Fitting an antibody to a bacteriophage CI repressor

A lone tryptophan sits in a helix of the bacteriophage CI repressor from Sodalis, at a site that also offers an arginine and a stretch of accessible backbone. The binder aimed at this site was an antibody Fv, with residues numbered sequentially along each chain. Nothing here was measured: all structures and outcomes are predictions.

Target, possibly one domain of the protein: MNYSTKPILTINFKAGGGAVLDRIIQSYGFDTKIEYCKHLGITASNLSMRYKRDLYPSDLVVKCLVNTGVRMEWLTGGQ

Starting design: VH: QVQLQESGPGLVAPSQSLSITCTVSGFSLSNSEMNWVRQPPGKGLEWLGMIHPNGLTHYNSALKSRLSISKDNSKSQVFLKMNSLHTDDTARYYCARAEDMTIDYWGQGTTVTVSS VL: DIVLTQSPASLSASVGETVTITCRASGNISKYLAWYQQKQGKSPQLLVYYTSNLADGVPSRFSGSGSGTQYSLKINSLQPDDFGSYYCQHVRKSPRTFGGGTKLEIK

Folding the sequences together gives this model.
Amino acid sequence: MNYSTKPILTINFKAGGGAVLDRIIQSYGFDTKIEYCKHLGITASNLSMRYKRDLYPSDLVVKCLVNTGVRMEWLTGGQ
Amino acid sequence: QVQLQESGPGLVAPSQSLSITCTVSGFSLSNSEMNWVRQPPGKGLEWLGMIHPNGLTHYNSALKSRLSISKDNSKSQVFLKMNSLHTDDTARYYCARAEDMTIDYWGQGTTVTVSS
Amino acid sequence: DIVLTQSPASLSASVGETVTITCRASGNISKYLAWYQQKQGKSPQLLVYYTSNLADGVPSRFSGSGSGTQYSLKINSLQPDDFGSYYCQHVRKSPRTFGGGTKLEIK
Repeated sequence: MNYSTKPILTINFKAGGGAVLDRIIQSYGFDTKIEYCKHLGITASNLSMRYKRDLYPSDLVVKCLVNTGVRMEWLTGGQ
Repeated sequence: QVQLQESGPGLVAPSQSLSITCTVSGFSLSNSEMNWVRQPPGKGLEWLGMIHPNGLTHYNSALKSRLSISKDNSKSQVFLKMNSLHTDDTARYYCARAEDMTIDYWGQGTTVTVSS
Repeated sequence: DIVLTQSPASLSASVGETVTITCRASGNISKYLAWYQQKQGKSPQLLVYYTSNLADGVPSRFSGSGSGTQYSLKINSLQPDDFGSYYCQHVRKSPRTFGGGTKLEIK
């Protein structure tokens, strides 16, 4: 990364979390949300509640970055 | 600079096992997804499988009973093992790094011929 | 598994022509599609990722498009260096299958 340029990272902690969850599951390569839940040791109802509330899943983002190595810019912005 | 180098046996008899080592430099396996892809002579690319930084693997559905992917982060090496070889397994085998799930660097590949 | 069907399997064209190669997915891949170029005797190289983003150093005469299950790679003003094989690959989920390839030959 060039030290003279920093990526602009804008996170809405109150909305858009469902799209981030979708990218998280895709980053692991899972076909289903159930596979993701089993891998992370979380319940399907926990994941469903996160989608319903659409809140930013910061804890799951950090795990995804470490476990899969995807870039934060991609995971948060989709590009 | 990113480099990937495959090393394999060249010629292997049917029913034996294939082991290929990919040695990488210029990046860390602890942060990077690695893929294996093969290409039979004159034919297309076939995805074999991948390993995540955390060790989670996925495999080609048709081949998964015969495939194993592992790595040693400290040696910068990724390993492909395939059991019960057939002559149809003759191919050039590539290791490849992915960024955000898409392969951005390929090794030069190593040719494996399965013949009696 | 998502199957990718490339068309055509082979194509002859002259320098300066414009060609289009298609990749059809058996299920929605939500633009998670890459294109690779493989010149004779060489390893594949990334051309396009996420449907339409050009990899570093790829000339702007290459363009990708599509959505859902239908995707295309367009090459404007073919150059001698463009002849070879082209492969699509989806990265929507595992297995990350390749299309069957398109061989682009000089006429």

The heavy chain's third CDR loop lay against the target's R71 and W74, while its second covered Y28 to F30, H39, N67 and T68. The light chain reached Q26, G29, D31 and W74. Below, binder residues are marked heavy or light, and the others are the target's. A script chose the mutations, making each variant from the running best.

The first variant changed heavy D to R at position 100 and light Y to D at position 32. The aspartate had touched R71 and W74, pairing with R71's charge and hydrogen-bonding to its backbone; the tyrosine had bonded to Q26 and leaned on Q26 and W74. Predicted binding was reduced. Heavy R100 still packed but lost both polar links, and light D32 kept only the hydrogen bond. Facing one arginine with another probably hurt, as may losing the ring.

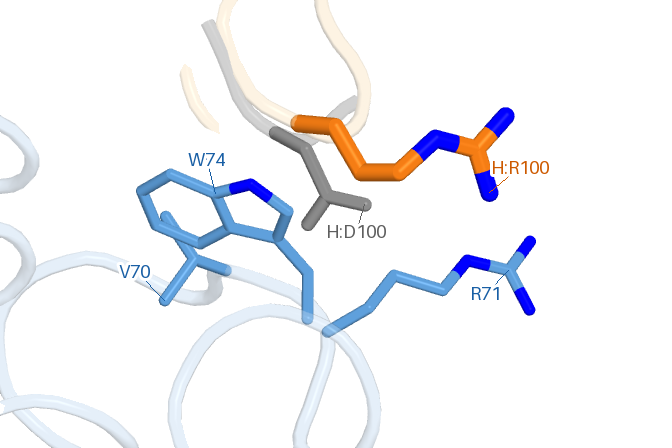
Heavy D to R at position 100, with the old side chain gray, the new one orange and the target's V70, R71 and W74 blue. Throughout, dashed lines are the polar contacts of just the one model drawn; some don't hold up in repeat predictions, and the text doesn't count them.

Next came heavy H to L at position 52 and heavy M to I at position 101. The histidine had touched Y28 and T68 and bonded to Y28's backbone; the methionine had rested on Q26, S27 and W74. This variant was predicted to bind more tightly and became the running best, carrying both mutations forward. Heavy L52 packed against Y28, and heavy I101 against S27 and W74. Light R96 gained a bond to Q26's backbone as light V91 lost its bond to Q26, and heavy E99 and light Y32 lost some packing. Compact hydrophobic side chains may suit these aromatic surfaces, though the contacts alone do not explain the gain.

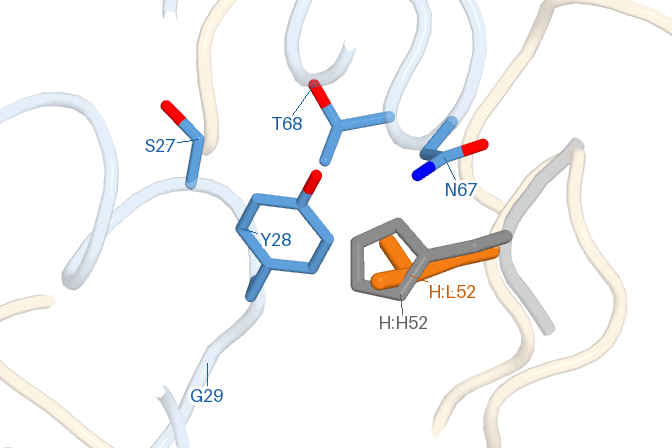
Heavy H to L at position 52, near the target's Y28 and T68.

Heavy I to L at position 101, the contact with S27 and W74, was paired with light S to D at position 94, where serine bonded to G29's backbone. Predicted binding was greatly reduced, and no reliable pose emerged. A carboxylate near backbone carbonyls and the acidic D31 is one plausible cause.

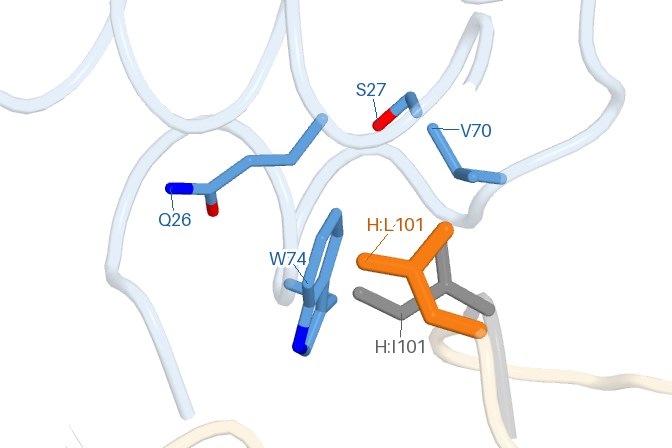
Heavy I to L at position 101, overlaid on the earlier pose beside the target's S27 and W74.

Another variant took heavy D to M at position 100 and light K to R at position 93. The old residues had formed salt bridges with R71 and D31, respectively. It was predicted to bind much more weakly. Light R93 kept the bridge but stopped packing on D31. Heavy M100 touched R71 and W74 without either polar link, suggesting that packing alone was insufficient there.

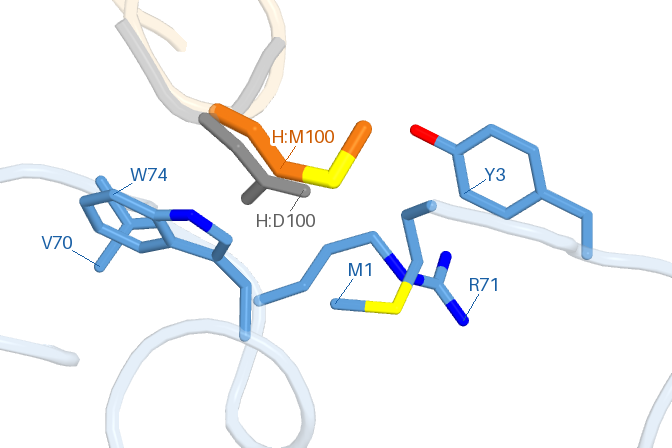
Heavy D to M at position 100, beside the target's R71 and W74.

Heavy H to K at position 58 accompanied heavy I to L at position 101. The histidine had bonded to Y28's backbone and covered G29 and F30, while the isoleucine met S27 and W74. The pair was expected to reduce affinity. Heavy L101 kept its partners and added Q26, but heavy K58 traded the histidine's contacts for a salt bridge with E35, probably a poor exchange.

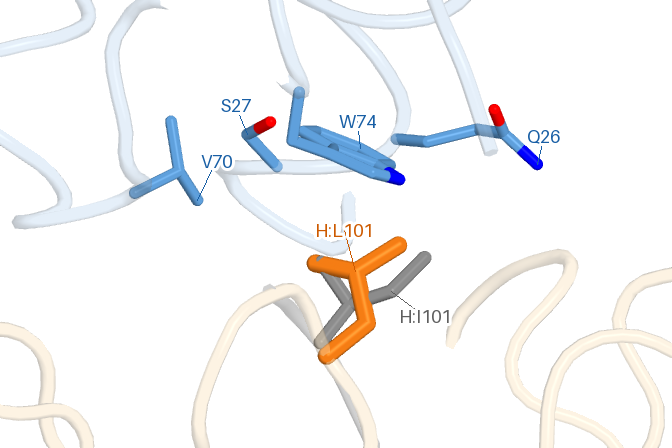
Heavy I to L at position 101, among the target's Q26, S27 and W74.

Heavy P to Q at position 53, where proline rested on N67 and T68, came with heavy H to D at position 58, the contact with Y28 to F30. Predicted binding fell sharply, with no trustworthy placement. Losing both rings may have loosened this loop's fit.

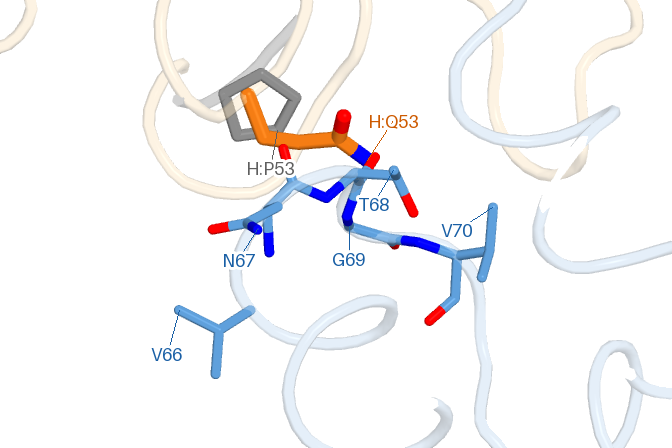
Heavy P to Q at position 53, overlaid on the earlier pose near the target's N67 and T68.

In the light chain, Y to G at position 32 was combined with N to A at position 53. The tyrosine had bonded to and packed against Q26; the asparagine had no consistent partner. A large drop in affinity was expected, and the complex could not be modelled with confidence. The tyrosine is the likelier loss, since glycine leaves no side chain to reach Q26.

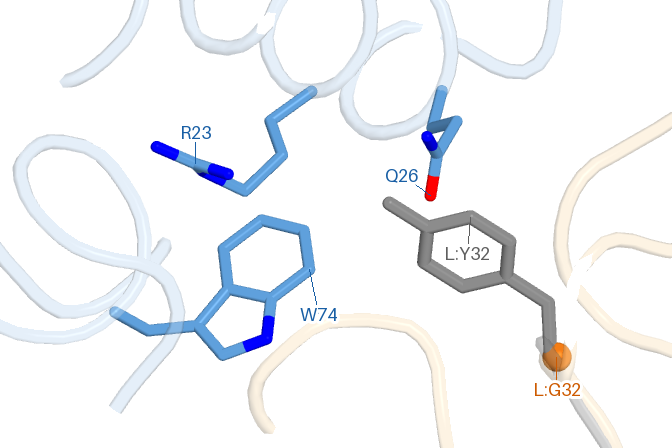
Light Y to G at position 32, near the target's R23, Q26 and W74.

Heavy P to S at position 53 and heavy I to D at position 101 replaced the residues lying on N67 and T68 and on S27 and W74. The variant was predicted to bind far more weakly, its pose uncertain. Aspartate would pay heavily to shed its water against a tryptophan, which may be part of the reason.

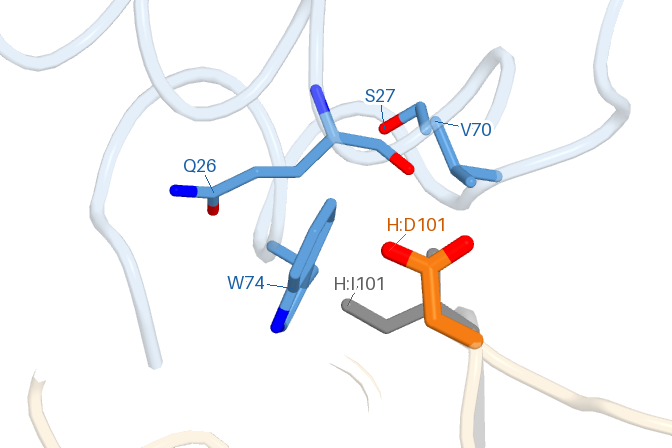
Heavy I to D at position 101, overlaid on the earlier pose beside the target's S27 and W74.

Then came heavy H to M at position 58 and light S to T at position 94, whose original residues bonded to the backbone of Y28 and G29, respectively. Predicted binding was strongly reduced. Light T94 kept its bonds and added packing on G29, but heavy M58 touched only F30. Heavy N54 also lost its bond to H39, and heavy L56 left Y28, hinting that the histidine had helped seat the whole loop.

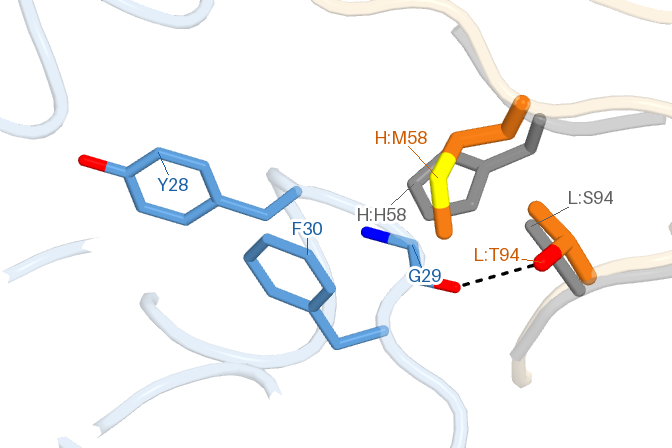
Heavy H to M at position 58 and light S to T at position 94, around the target's Y28, G29 and F30.

Heavy M to Y at position 50, which only grazed Y28 and G29, was tried with heavy P to I at position 53, over N67 and T68. The pair was expected to reduce affinity greatly and gave no dependable pose. Crowding by the tyrosine or loss of proline's rigidity could be responsible.

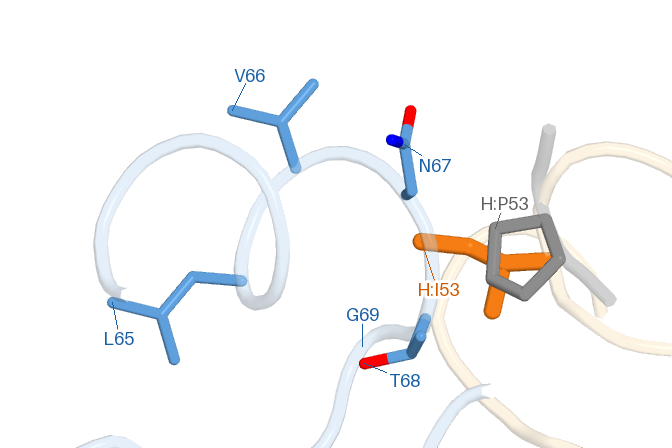
Heavy P to I at position 53, near the target's V66, N67 and T68.

The next variant made heavy N to L at position 54 and heavy I to E at position 101. The asparagine had bonded to H39 and, backbone to backbone, to N67; the isoleucine had covered S27 and W74. Predicted binding was much weaker, with the arrangement unresolved. Leucine's side chain cannot hydrogen-bond to H39, and glutamate brings charge to a hydrophobic contact, so both may have hurt.

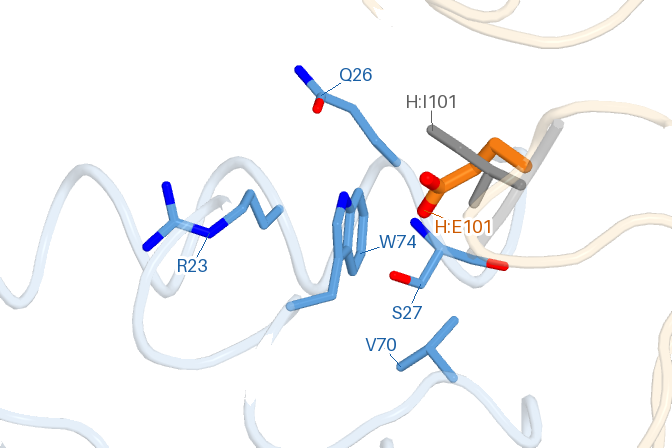
Heavy I to E at position 101, overlaid on the earlier pose near the target's Q26, S27 and W74.

Heavy P to R at position 53 joined heavy D to F at position 100, replacing the partners of N67 and T68 and of R71 and W74. Modelled affinity dropped steeply, and no convincing pose was found. Both newcomers are bulky, and phenylalanine offers R71's backbone no side-chain hydrogen bond, so either could be the cause.

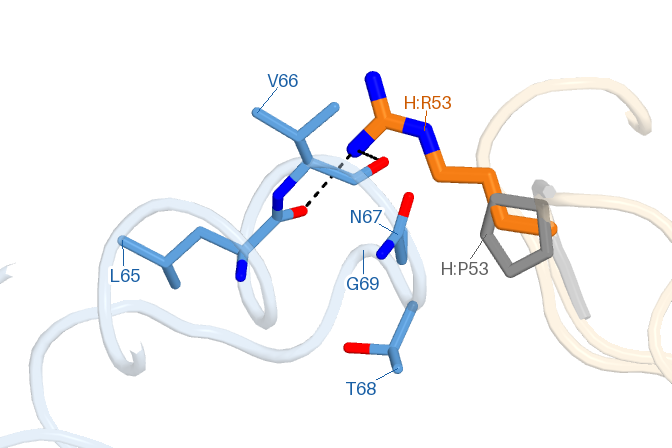
Heavy P to R at position 53, near the target's N67, T68 and G69.

Heavy I to N at position 101, against S27 and W74, went with light K to D at position 93, the salt-bridge partner of D31. This variant was predicted to bind much more weakly and could not be placed reliably. Two facing aspartates probably repelled each other, and asparagine offered W74 little hydrophobic surface.

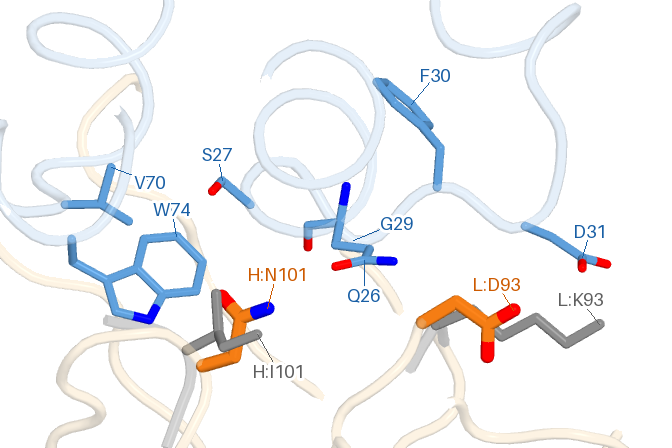
Heavy I to N at position 101 and light K to D at position 93, overlaid on the earlier pose with the target's S27, D31 and W74.

Heavy D to N at position 100 was paired with light S to A at position 94. The aspartate had held R71 by charge and a backbone bond while touching W74; the serine had bonded to G29 through both side chain and backbone. Predicted binding was improved, and both mutations entered the running best. Heavy N100 gave up the salt bridge but kept the hydrogen bond and packing, while heavy E99 regained its packing on R71. Light A94 kept the backbone-to-backbone bond. Neither mutation can be credited alone, but the bond to R71's backbone, absent with arginine and methionine, seemed to matter more than charge at heavy position 100.

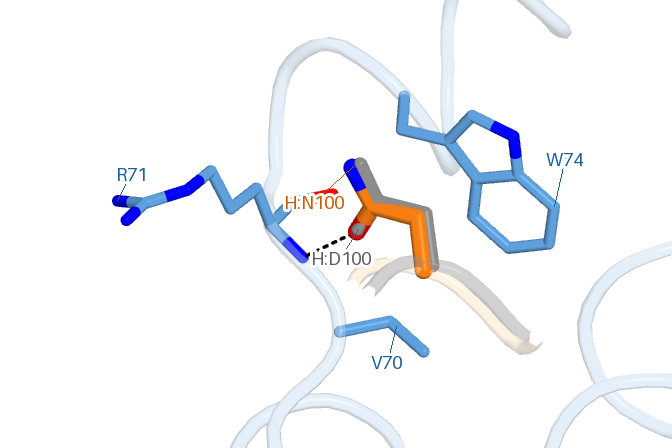
Heavy D to N at position 100, beside the target's V70, R71 and W74.

Heavy P to L at position 53 and heavy I to E at position 101 again altered the contacts with N67 and T68 and with S27 and W74. Predicted binding was greatly reduced, and the pose was in doubt. As before, an acid against the tryptophan was a likely liability.

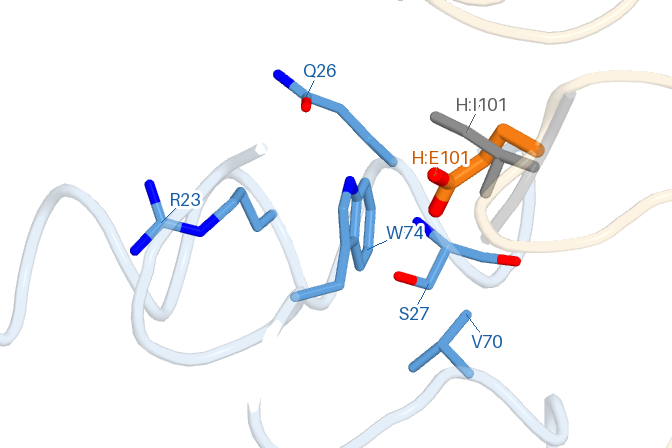
Heavy I to E at position 101, overlaid on the earlier pose among the target's R23, S27 and W74.

Heavy P to L at position 53, over N67 and T68, was also combined with light A to G at position 94, the backbone partner of G29. The variant was predicted to bind more weakly. Heavy L53 shifted to T68 and G69, and light G94 only brushed the target. Light Y50 reached Q79, but heavy N54 lost H39, heavy L56 lost Y28 and heavy E99 stopped packing on R71. Both loops had probably become less well braced.

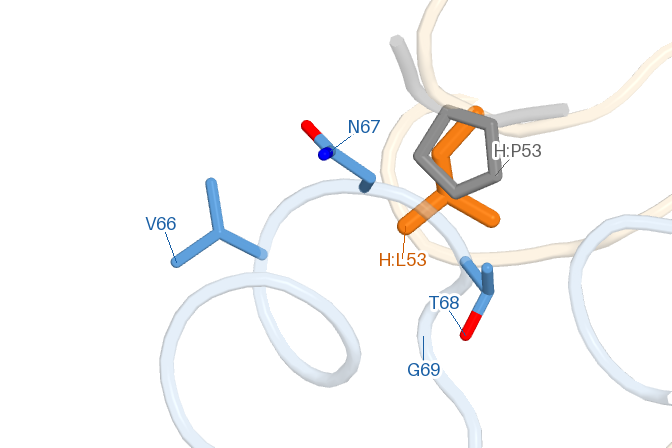
Heavy P to L at position 53, near the target's N67, T68 and G69.

The best design overall carried heavy L52, N100 and I101 with light A94. It was predicted to bind much more tightly than the start, with a confidently modelled interface that also included a hydrogen bond from light N53 to Q79.

Final design: VH: QVQLQESGPGLVAPSQSLSITCTVSGFSLSNSEMNWVRQPPGKGLEWLGMILPNGLTHYNSALKSRLSISKDNSKSQVFLKMNSLHTDDTARYYCARAENITIDYWGQGTTVTVSS VL: DIVLTQSPASLSASVGETVTITCRASGNISKYLAWYQQKQGKSPQLLVYYTSNLADGVPSRFSGSGSGTQYSLKINSLQPDDFGSYYCQHVRKAPRTFGGGTKLEIK

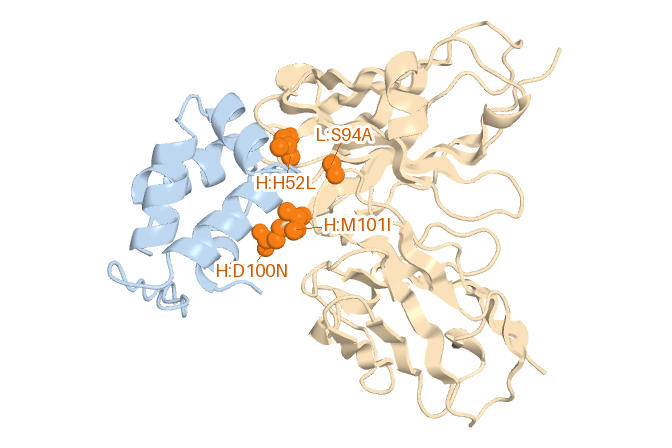
The final complex, target pale blue and binder pale orange, with side chains that differ from the start as orange spheres.

For this target, the predictions favor hydrophobic side chains at heavy 52 and 101, with leucine against Y28 and isoleucine against S27 and W74. They favor a small hydrogen-bonding residue at heavy 100 for R71's backbone, with heavy E99 supplying the opposite charge. Heavy P53, N54, L56 and H58 carry the rest of the heavy-chain contact. On the light side, the preferred set is Y32 and R96 for Q26, K93 for D31, and alanine at 94 for backbone pairing with G29.

Because mutations came in pairs, the cautions are inferences. The predictions argue against polar or acidic residues at heavy 101, bulky ones at heavy 100, acids near D31, glycine at light 32 or 94, and replacing heavy P53 or H58.